# Refining a minibinder against a bacterial protease

The starting design was a 71-residue, three-helix minibinder that rested mainly on its third helix against the target, a bacterial protease. All structures and outcomes here are a structural model's predictions, plausible but unverified by experiment.

Target sequence: MSNPREALFIVSDLGVERDELLVPTERLAAAGIGVTVASPSGGKIQTYLNDTDRDVVERADAALDNLTLADFDVLVIPGGTLNVDQLRCNRHAVEAVKAFVAASKPIASMCHGPWVLVEANVLPGKTLTSYHTVRTDLINAGGDWIDEPVVVSSTNGWTLITSRQPTDLDAFTAAIIDHLGH

Starting binder: DDDDSPEGKLEDALLEFLRRTFNPELAKDPEVAALIAELREKWAEDPDFRSAVRRLLAALRKARKERRARQ

Co-folded model of the target and the binder:
């Protein structure tokens, strides 16, 4: 049995797309991967459906400013427009991206989630996908955007796994689990 | 590499709980299957329960790593 792996999810307190948080956290846990969900408050996370409707509340496991990043093997950044619009301005979220890249650890992100990667300036030379409305932002940040359910890019010594929207969740979670050897 | 400590056994049980919660077809006994369905409903409805399980598992895994580092 391989060494157990630990996944860190980072989100804002408000606006994450429900299934982009709940589905991967459940599937990674079922695959034996440890899951920690971090948010600015470390408390309640208000999810949304389709960027418009408030839905279930999730509970964070930690605060973004109180993490030991070395404990984690993959960084996962779910989407949701309001979620990522705020998250990209959080210095601890951006620092987490930079730390994972510097450590050659994989990052997985979907929908609007790659906006945090724009802030971290880690996209030059990476092929990726996202929700279609952020395509130009990613291209302007140096990424090579393509329209696929999941894109795995291992250029520049680190792996980026990306997907577009909730209909891609099967491919997204499978790619993460496969990359971690689970 | 098995960990026979009480904490290691609890970690293994929690991982098995999570695996069965999301793979209910693993349970053949109808009474066990019904209990798993009840626990899955609790998991789905209670974010504090989900977080407590995740945080407990994380703490147990960190403790295991620290024990192995001292050995």
């Amino acid at each position: 049995m391989s060494n157990p792996r630990e996944a860190l999810f980072i989100v804002s307190d408000l606006g994450v797309e429900r299934d982009e948080l709940l589905v991967p956290t459940e599937r990674l846990a079922a695959a034996g991967i440890g899951v920690t969900v971090a948010s600015p408050s470390g408390g309640k996370i208000q999810t949304y459906l389709n960027d418009t409707d408030r839905d279930v509340v999730e509970r964070a496991d930690a605060a973004l400013d109180n993490l030991t990043l070395a404990d984690f093997d993959v960084l996962v950044i779910p989407g949701g427009t309001l979620n990522v619009d705020q998250l990209r301005c959080n210095r601890h979220a951006v620092e987490a991206v930079k730390a994972f890249v510097a450590a050659s650890k994989p990052i997985a992100s979907m929908c609007h989630g790659p906006w945090v990667l724009v802030e971290a300036n880690v996209l030059p030379g990476k092929t990726l996908t996202s929700y279609h409305t952020v395509r130009t932002d990613l291209i302007n940040a140096g990424g090579d955007w393509i329209d696929e359910p999941v894109v795995v890019s291992s250029t520049n010594g680190w792996t980026l796994i990306t997907s577009r929207q909730p209909t891609d969740l099967d491919a997204f979670t499978a790619a993460i689990i496969d990359h971690l050897g689970h | 590499d098995d960990d026979d400590s009480p904490e290691g056994k609890l970690e293994d049980a929690l991982l098995e709980f999570l695996r069965r919660t999301f793979n209910p077809e693993l349970a053949k006994d109808p009474e066990v299957a019904a209990l798993i369905a009840e626990l899955r409903e609790k998991w789905a409805e209670d974010p504090d329960f989900r977080s407590a399980v995740r945080r407990l598992l994380a703490a147990l895994r960190k403790a295991r790593k620290e024990r192995r580092a001292r050995q």

Along helix 3, binder D48 formed a salt bridge with target R59, R50 with target E58, R54 with target E58 and D61, and R61 with target E6. Binder S51 hydrogen-bonded to the target's A60–D61 loop, while F22 in helix 1 lay against target E26 and A30.

Each round edited the best design so far, called the template.

## Round 1

The model said that L to F at position 18, R to K at 50 and S to G at 51 greatly weakened the interface. No reliable pose emerged. Glycine cannot supply the serine hydroxyl that faced the target loop, and may also have loosened the helix.

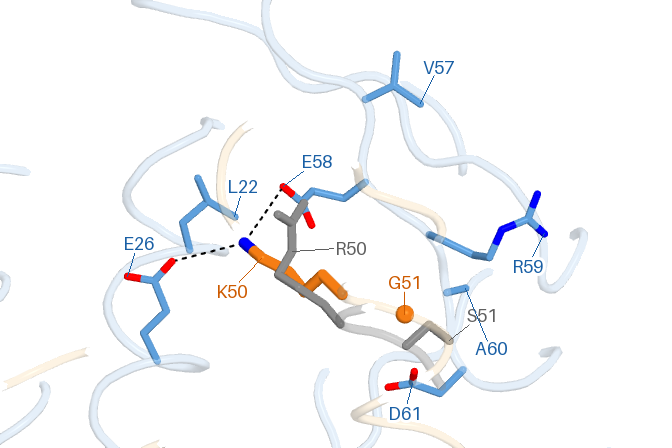
R to K at 50 and S to G at 51 (old side chains gray, new orange) beside target E58, R59 and D61 (blue). Throughout, dashed lines are the polar contacts of just the one model drawn; the text counts only contacts that most of the models share.

## Round 2

R to Y at positions 19 and 50 sharply weakened predicted binding, and the binder could not be placed with confidence. Binder R19 had only grazed target A30, so losing the charge that paired position 50 with target E58 seemed the likelier cause.

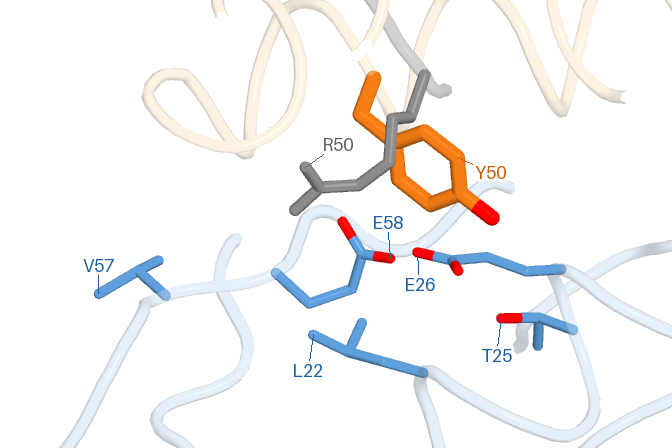
R to Y at 50, overlaid on the template's pose near target V57 and E58.

## Round 3

The variant with D to E at position 48, L to M at 57, A to F at 58 and A to K at 59 performed better than the template in the prediction, and replaced it.

Binder A58 had scarcely reached target T36, whereas the phenyl ring lay against target D71 and F72. The longer E48 kept the salt bridge to target R59 and added packing, and binder K62 now paired with target D71. Positions 57 and 59 made no lasting contact. The added packing plausibly helped, though no edit was tested alone.

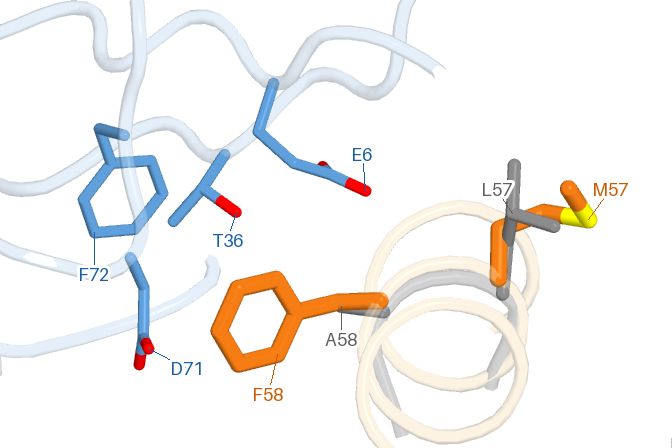
A to F at 58 and L to M at 57, with target T36, D71 and F72.

## Round 4

Against the template, E to F at position 11, R to P at 50, R to N at 54 and R to Y at 61 likely lost heavily on predicted binding. There was no dependable pose. Three arginines that had paired with target E58, D61 and E6 were gone, and proline may have distorted helix 3.

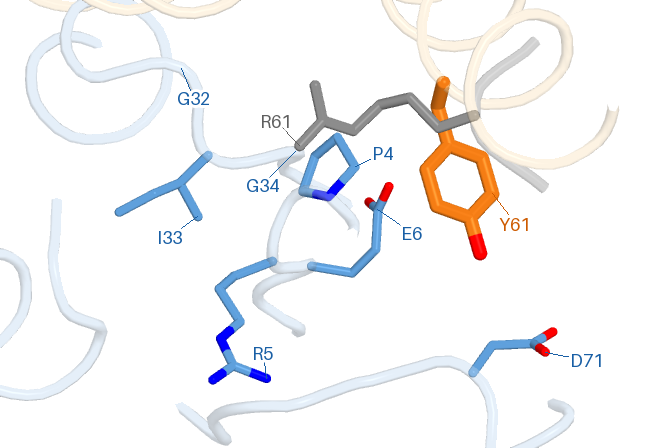
R to Y at 61, overlaid on the template's pose near target R5, E6 and G32.

## Round 5

The binder bearing P to A at position 47, E to D at 48, V to A at 53 and F to V at 58 was predicted to engage the target far less tightly than the template. Its placement was uncertain. All four side chains shrank, perhaps eroding the packing at both target V57–R59 and target D71–F72.

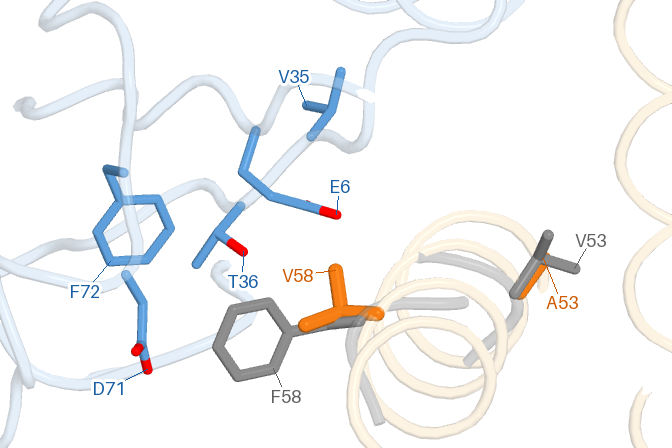
F to V at 58 and V to A at 53, with target T36, D71 and F72.

## Round 6

With P to L at position 47 and E to D at 48 included, the binder was expected to underperform the template. Leucine still touched target V57 and E58 and also reached R59, while aspartate kept its salt bridge to target R59 but lost the packing. Other contacts appeared elsewhere, leaving no clear explanation for the decline.

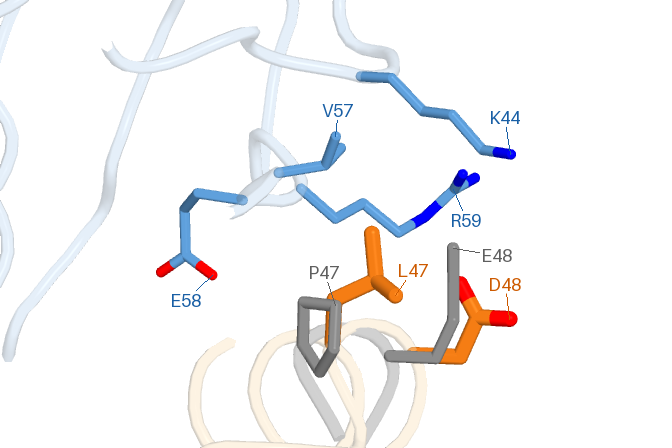
P to L at 47 and E to D at 48, beside target V57, E58 and R59.

## Round 7

According to the model, F to L at position 22, R to Q at 50, S to M at 51 and R to K at 54 severely weakened the interface. No convincing pose remained. Glutamine removed the charge facing target E58, methionine may have crowded the target loop, and lysine offers fewer hydrogen-bonding options than arginine.

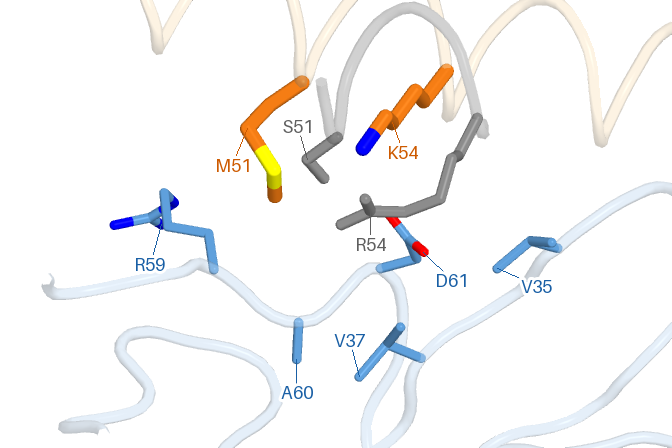
R to K at 54 and S to M at 51, near target V35, R59 and D61.

## Round 8

F to M at position 22, V to E at 32 and R to K at 55 greatly strengthened predicted binding, and this variant became the template.

Binder position 22 shifted from target E26 and A30 to A29. Binder R40 and W43 gained a salt bridge and a hydrogen bond, respectively, to target E26, and binder N23 bonded to the backbone of target A30. These gains apparently outweighed two costs: binder R61 lost its hydrogen bonds to the target backbone, and K55, still against target D61, sat near the like-charged target R59. Position 32 made no steady contact, and the credit could not be divided among the edits.

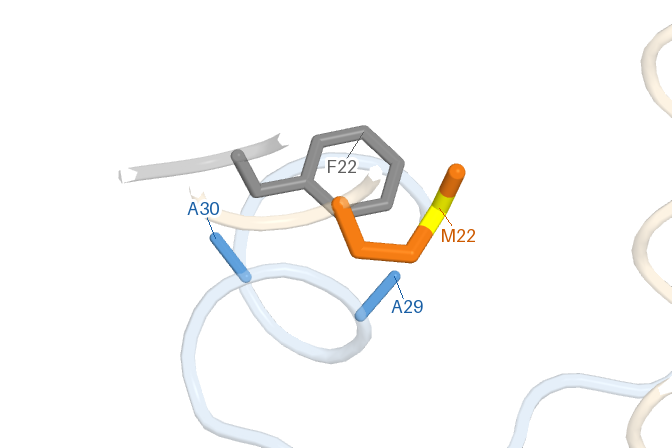
F to M at 22 near target A29 and A30, with the earlier binder overlaid on the variant's pose.

## Round 9

The variant with R to V at position 54 and K to L at 55 performed far worse than the template in the model. It had no trustworthy pose. Binder R54 had linked target E58, D61 and the backbone of R59, a network that valine cannot form and whose loss probably mattered.

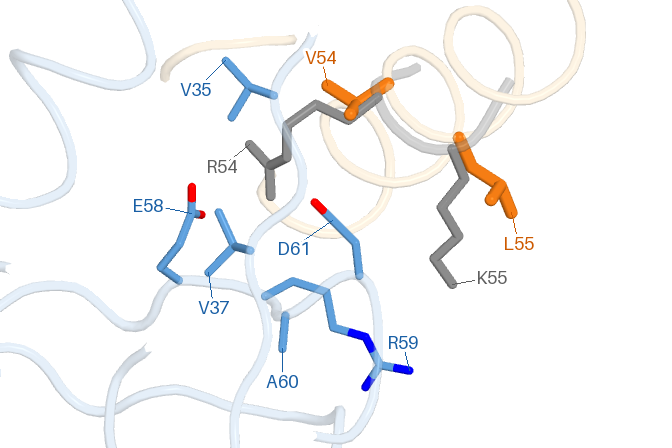
R to V at 54 and K to L at 55, overlaid on the template's pose near target E58 and D61.

## Round 10

E to D at position 48, R to L at 54 and R to N at 61 likely lost to the template by a wide margin on computed binding. The binder docked differently: D48 left target R59, L54 met target R18 and L22, and N61 hydrogen-bonded to target E26. This suggested that the two arginines had helped fix its orientation.

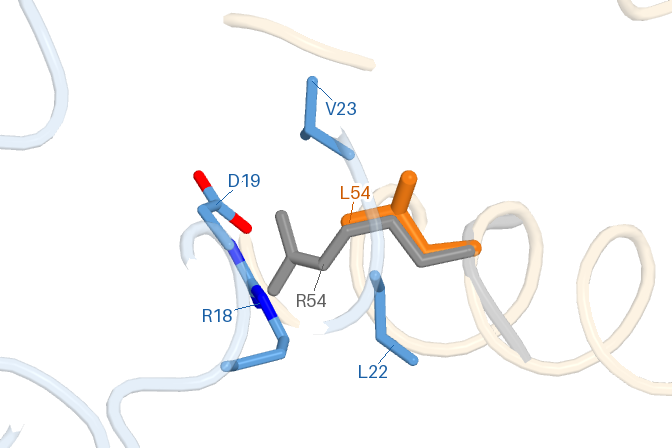
R to L at 54 near target R18 and L22, with the earlier binder overlaid on the variant's pose.

## Round 11

The binder bearing D to P at position 3, G to A at 8 and F to R at 58 was modelled as holding the target much less tightly than the template. Positions 3 and 8 had no steady contacts. Arginine traded the ring's packing against target E6, D71 and F72 for polar bonds to target V35 and D61, apparently a poor exchange.

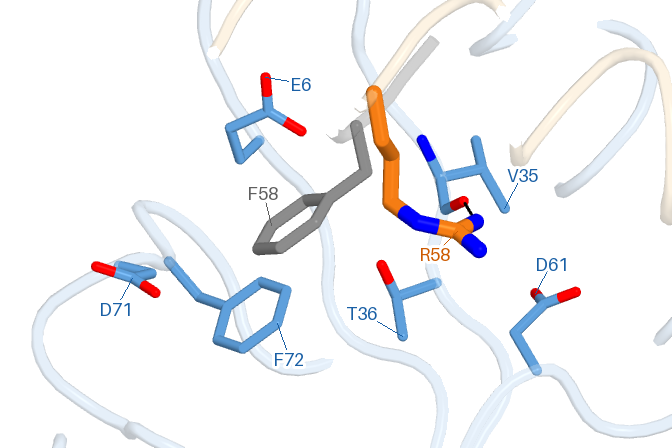
F to R at 58, among target V35, D61, D71 and F72.

## Round 12

With R to Q at position 19, E to N at 48, F to V at 58 and R to Q at 68, the binder was expected to trail the template. Binder Q19 gained a hydrogen bond to the backbone of target A30. That seemingly failed to offset the lost salt bridge to target R59, ring packing at binder position 58 and hydrogen bond to target N3.

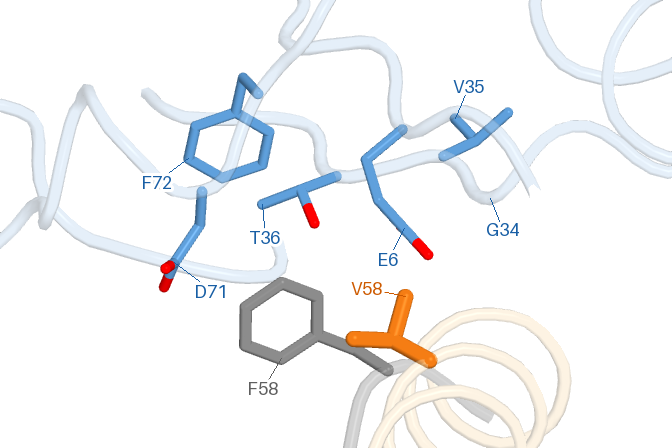
F to V at 58, with target E6, G34, D71 and F72.

## Round 13

The model said that K to R at position 55 and F to V at 58 weakened the interface. Arginine stayed against target D61 without the close approach to target R59. Valine, however, only brushed target E6, V35 and T36, and was probably too short to reach target D71 and F72.

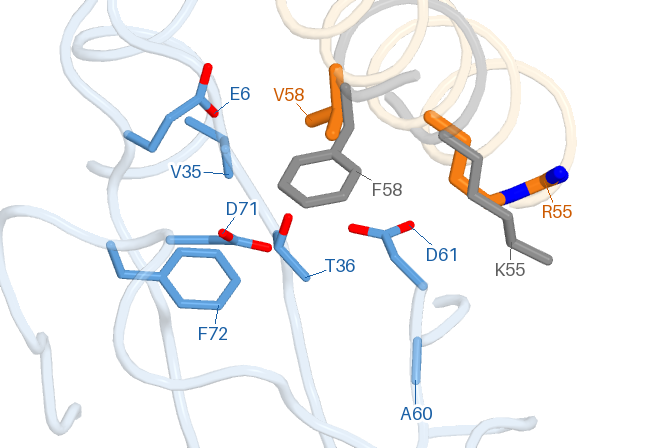
F to V at 58 and K to R at 55, with target D61, D71 and F72.

## Round 14

E to R at position 48 and K to Q at 65 left predicted binding about unchanged, so the template stayed. The salt bridge to target R59 vanished, as did faint contacts from position 65 to target E6 and D71. Binder K55 no longer sat close to target R59, which may have compensated. The bridge thus appeared dispensable here.

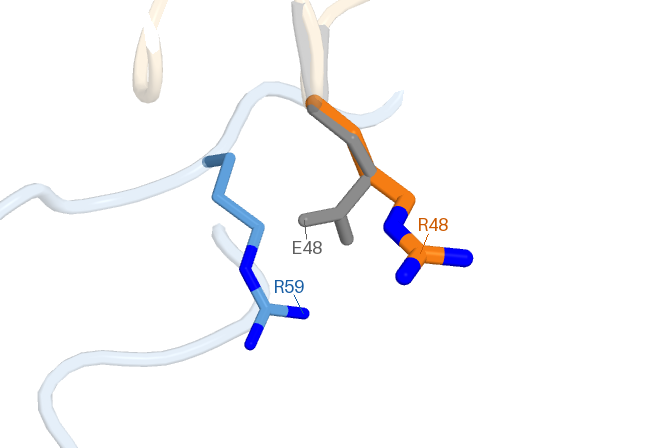
E to R at 48, beside target R59.

## Round 15

The variant with P to E at position 30 and F to V at 58 performed worse than the template in the prediction. Position 30 made no steady contact, while valine again gave up target D71 and F72. This was the clearest evidence for the ring, although an effect of replacing proline in helix 2 could not be excluded.

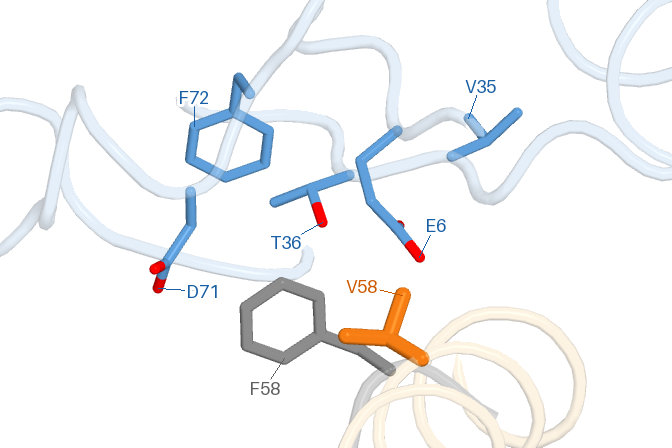
F to V at 58, with target E6, T36, D71 and F72.

## Round 16

T to L at position 21 and E to K at 38 likely won on predicted binding, and both were carried into the template. Neither position held a target contact before or after, so contacts did not explain the gain. Leucine favors helices more than threonine does and might have steadied helix 1.

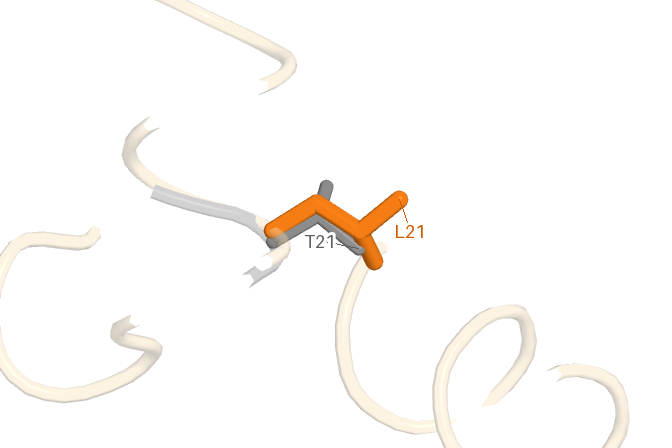
T to L at 21, with no target residue near enough to draw.

## Round 17

The binder bearing L to K at position 15 and E to V at 48 was predicted to engage far less tightly than the template. Valine lost the salt bridge to target R59, and binder W43 lost its hydrogen bond to target E26. Since round 14 had tolerated losing that bridge, other causes seemed likely. Lysine at 15, which like the leucine made no steady target contact, may have disturbed the binder's own packing.

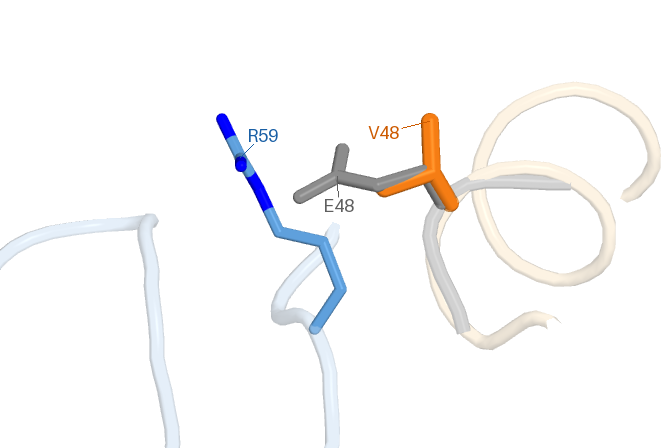
E to V at 48, beside target R59.

## Round 18

With P to Q at position 47, R to L at 61 and R to F at 64, the binder was expected to fall far short of the template. The model found no reliable placement. Binder R64 had only skimmed target P4, so the likelier costs were R61's salt bridge to target E6 and P47's fit against target V57 and E58.

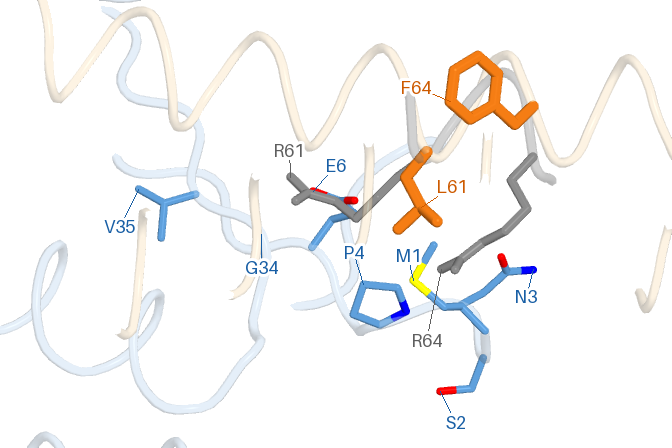
R to L at 61 and R to F at 64, overlaid on the template's pose near target P4 and E6.

## The final design

The round 16 variant was the best overall, with a confidently modelled interface and far better predicted binding than the start. It combined the edits of rounds 3, 8 and 16.

Final binder: DDDDSPEGKLEDALLEFLRRLMNPELAKDPEEAALIAKLREKWAEDPEFRSAVRKLMFKLRKARKERRARQ

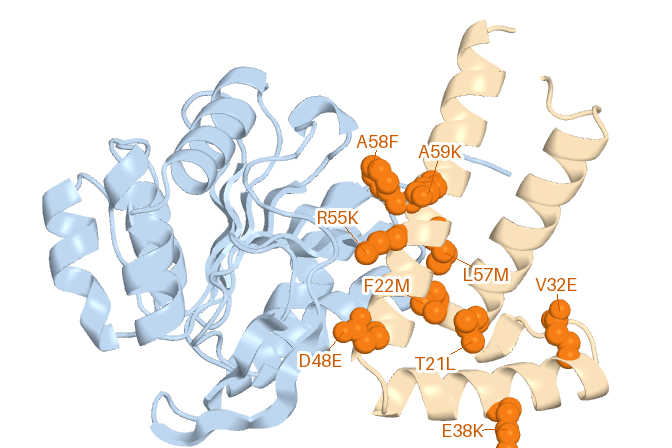
The final complex, with the target pale blue, the binder pale orange and side chains that differ from the start as orange spheres.

## What this target wants from a binder

The predictions favored a helix presenting arginines at binder positions 50, 54 and 61 to target E58, D61 and E6, with a small hydrogen-bonding serine at 51 and proline at 47. They also favored an aromatic ring at binder position 58 against target D71 and F72. Beside the target helix, the preferred arrangement had methionine at binder position 22 on target A29, with binder R40 and W43 bonding to target E26. Glutamate at binder position 48 suited target R59, although an arginine variant kept pace.

The predictions disfavored valine or arginine at binder position 58, and every variant that replaced R50, S51, R54 or R61 fared far worse. Because edits always came in groups, these preferences for individual positions remain inferences.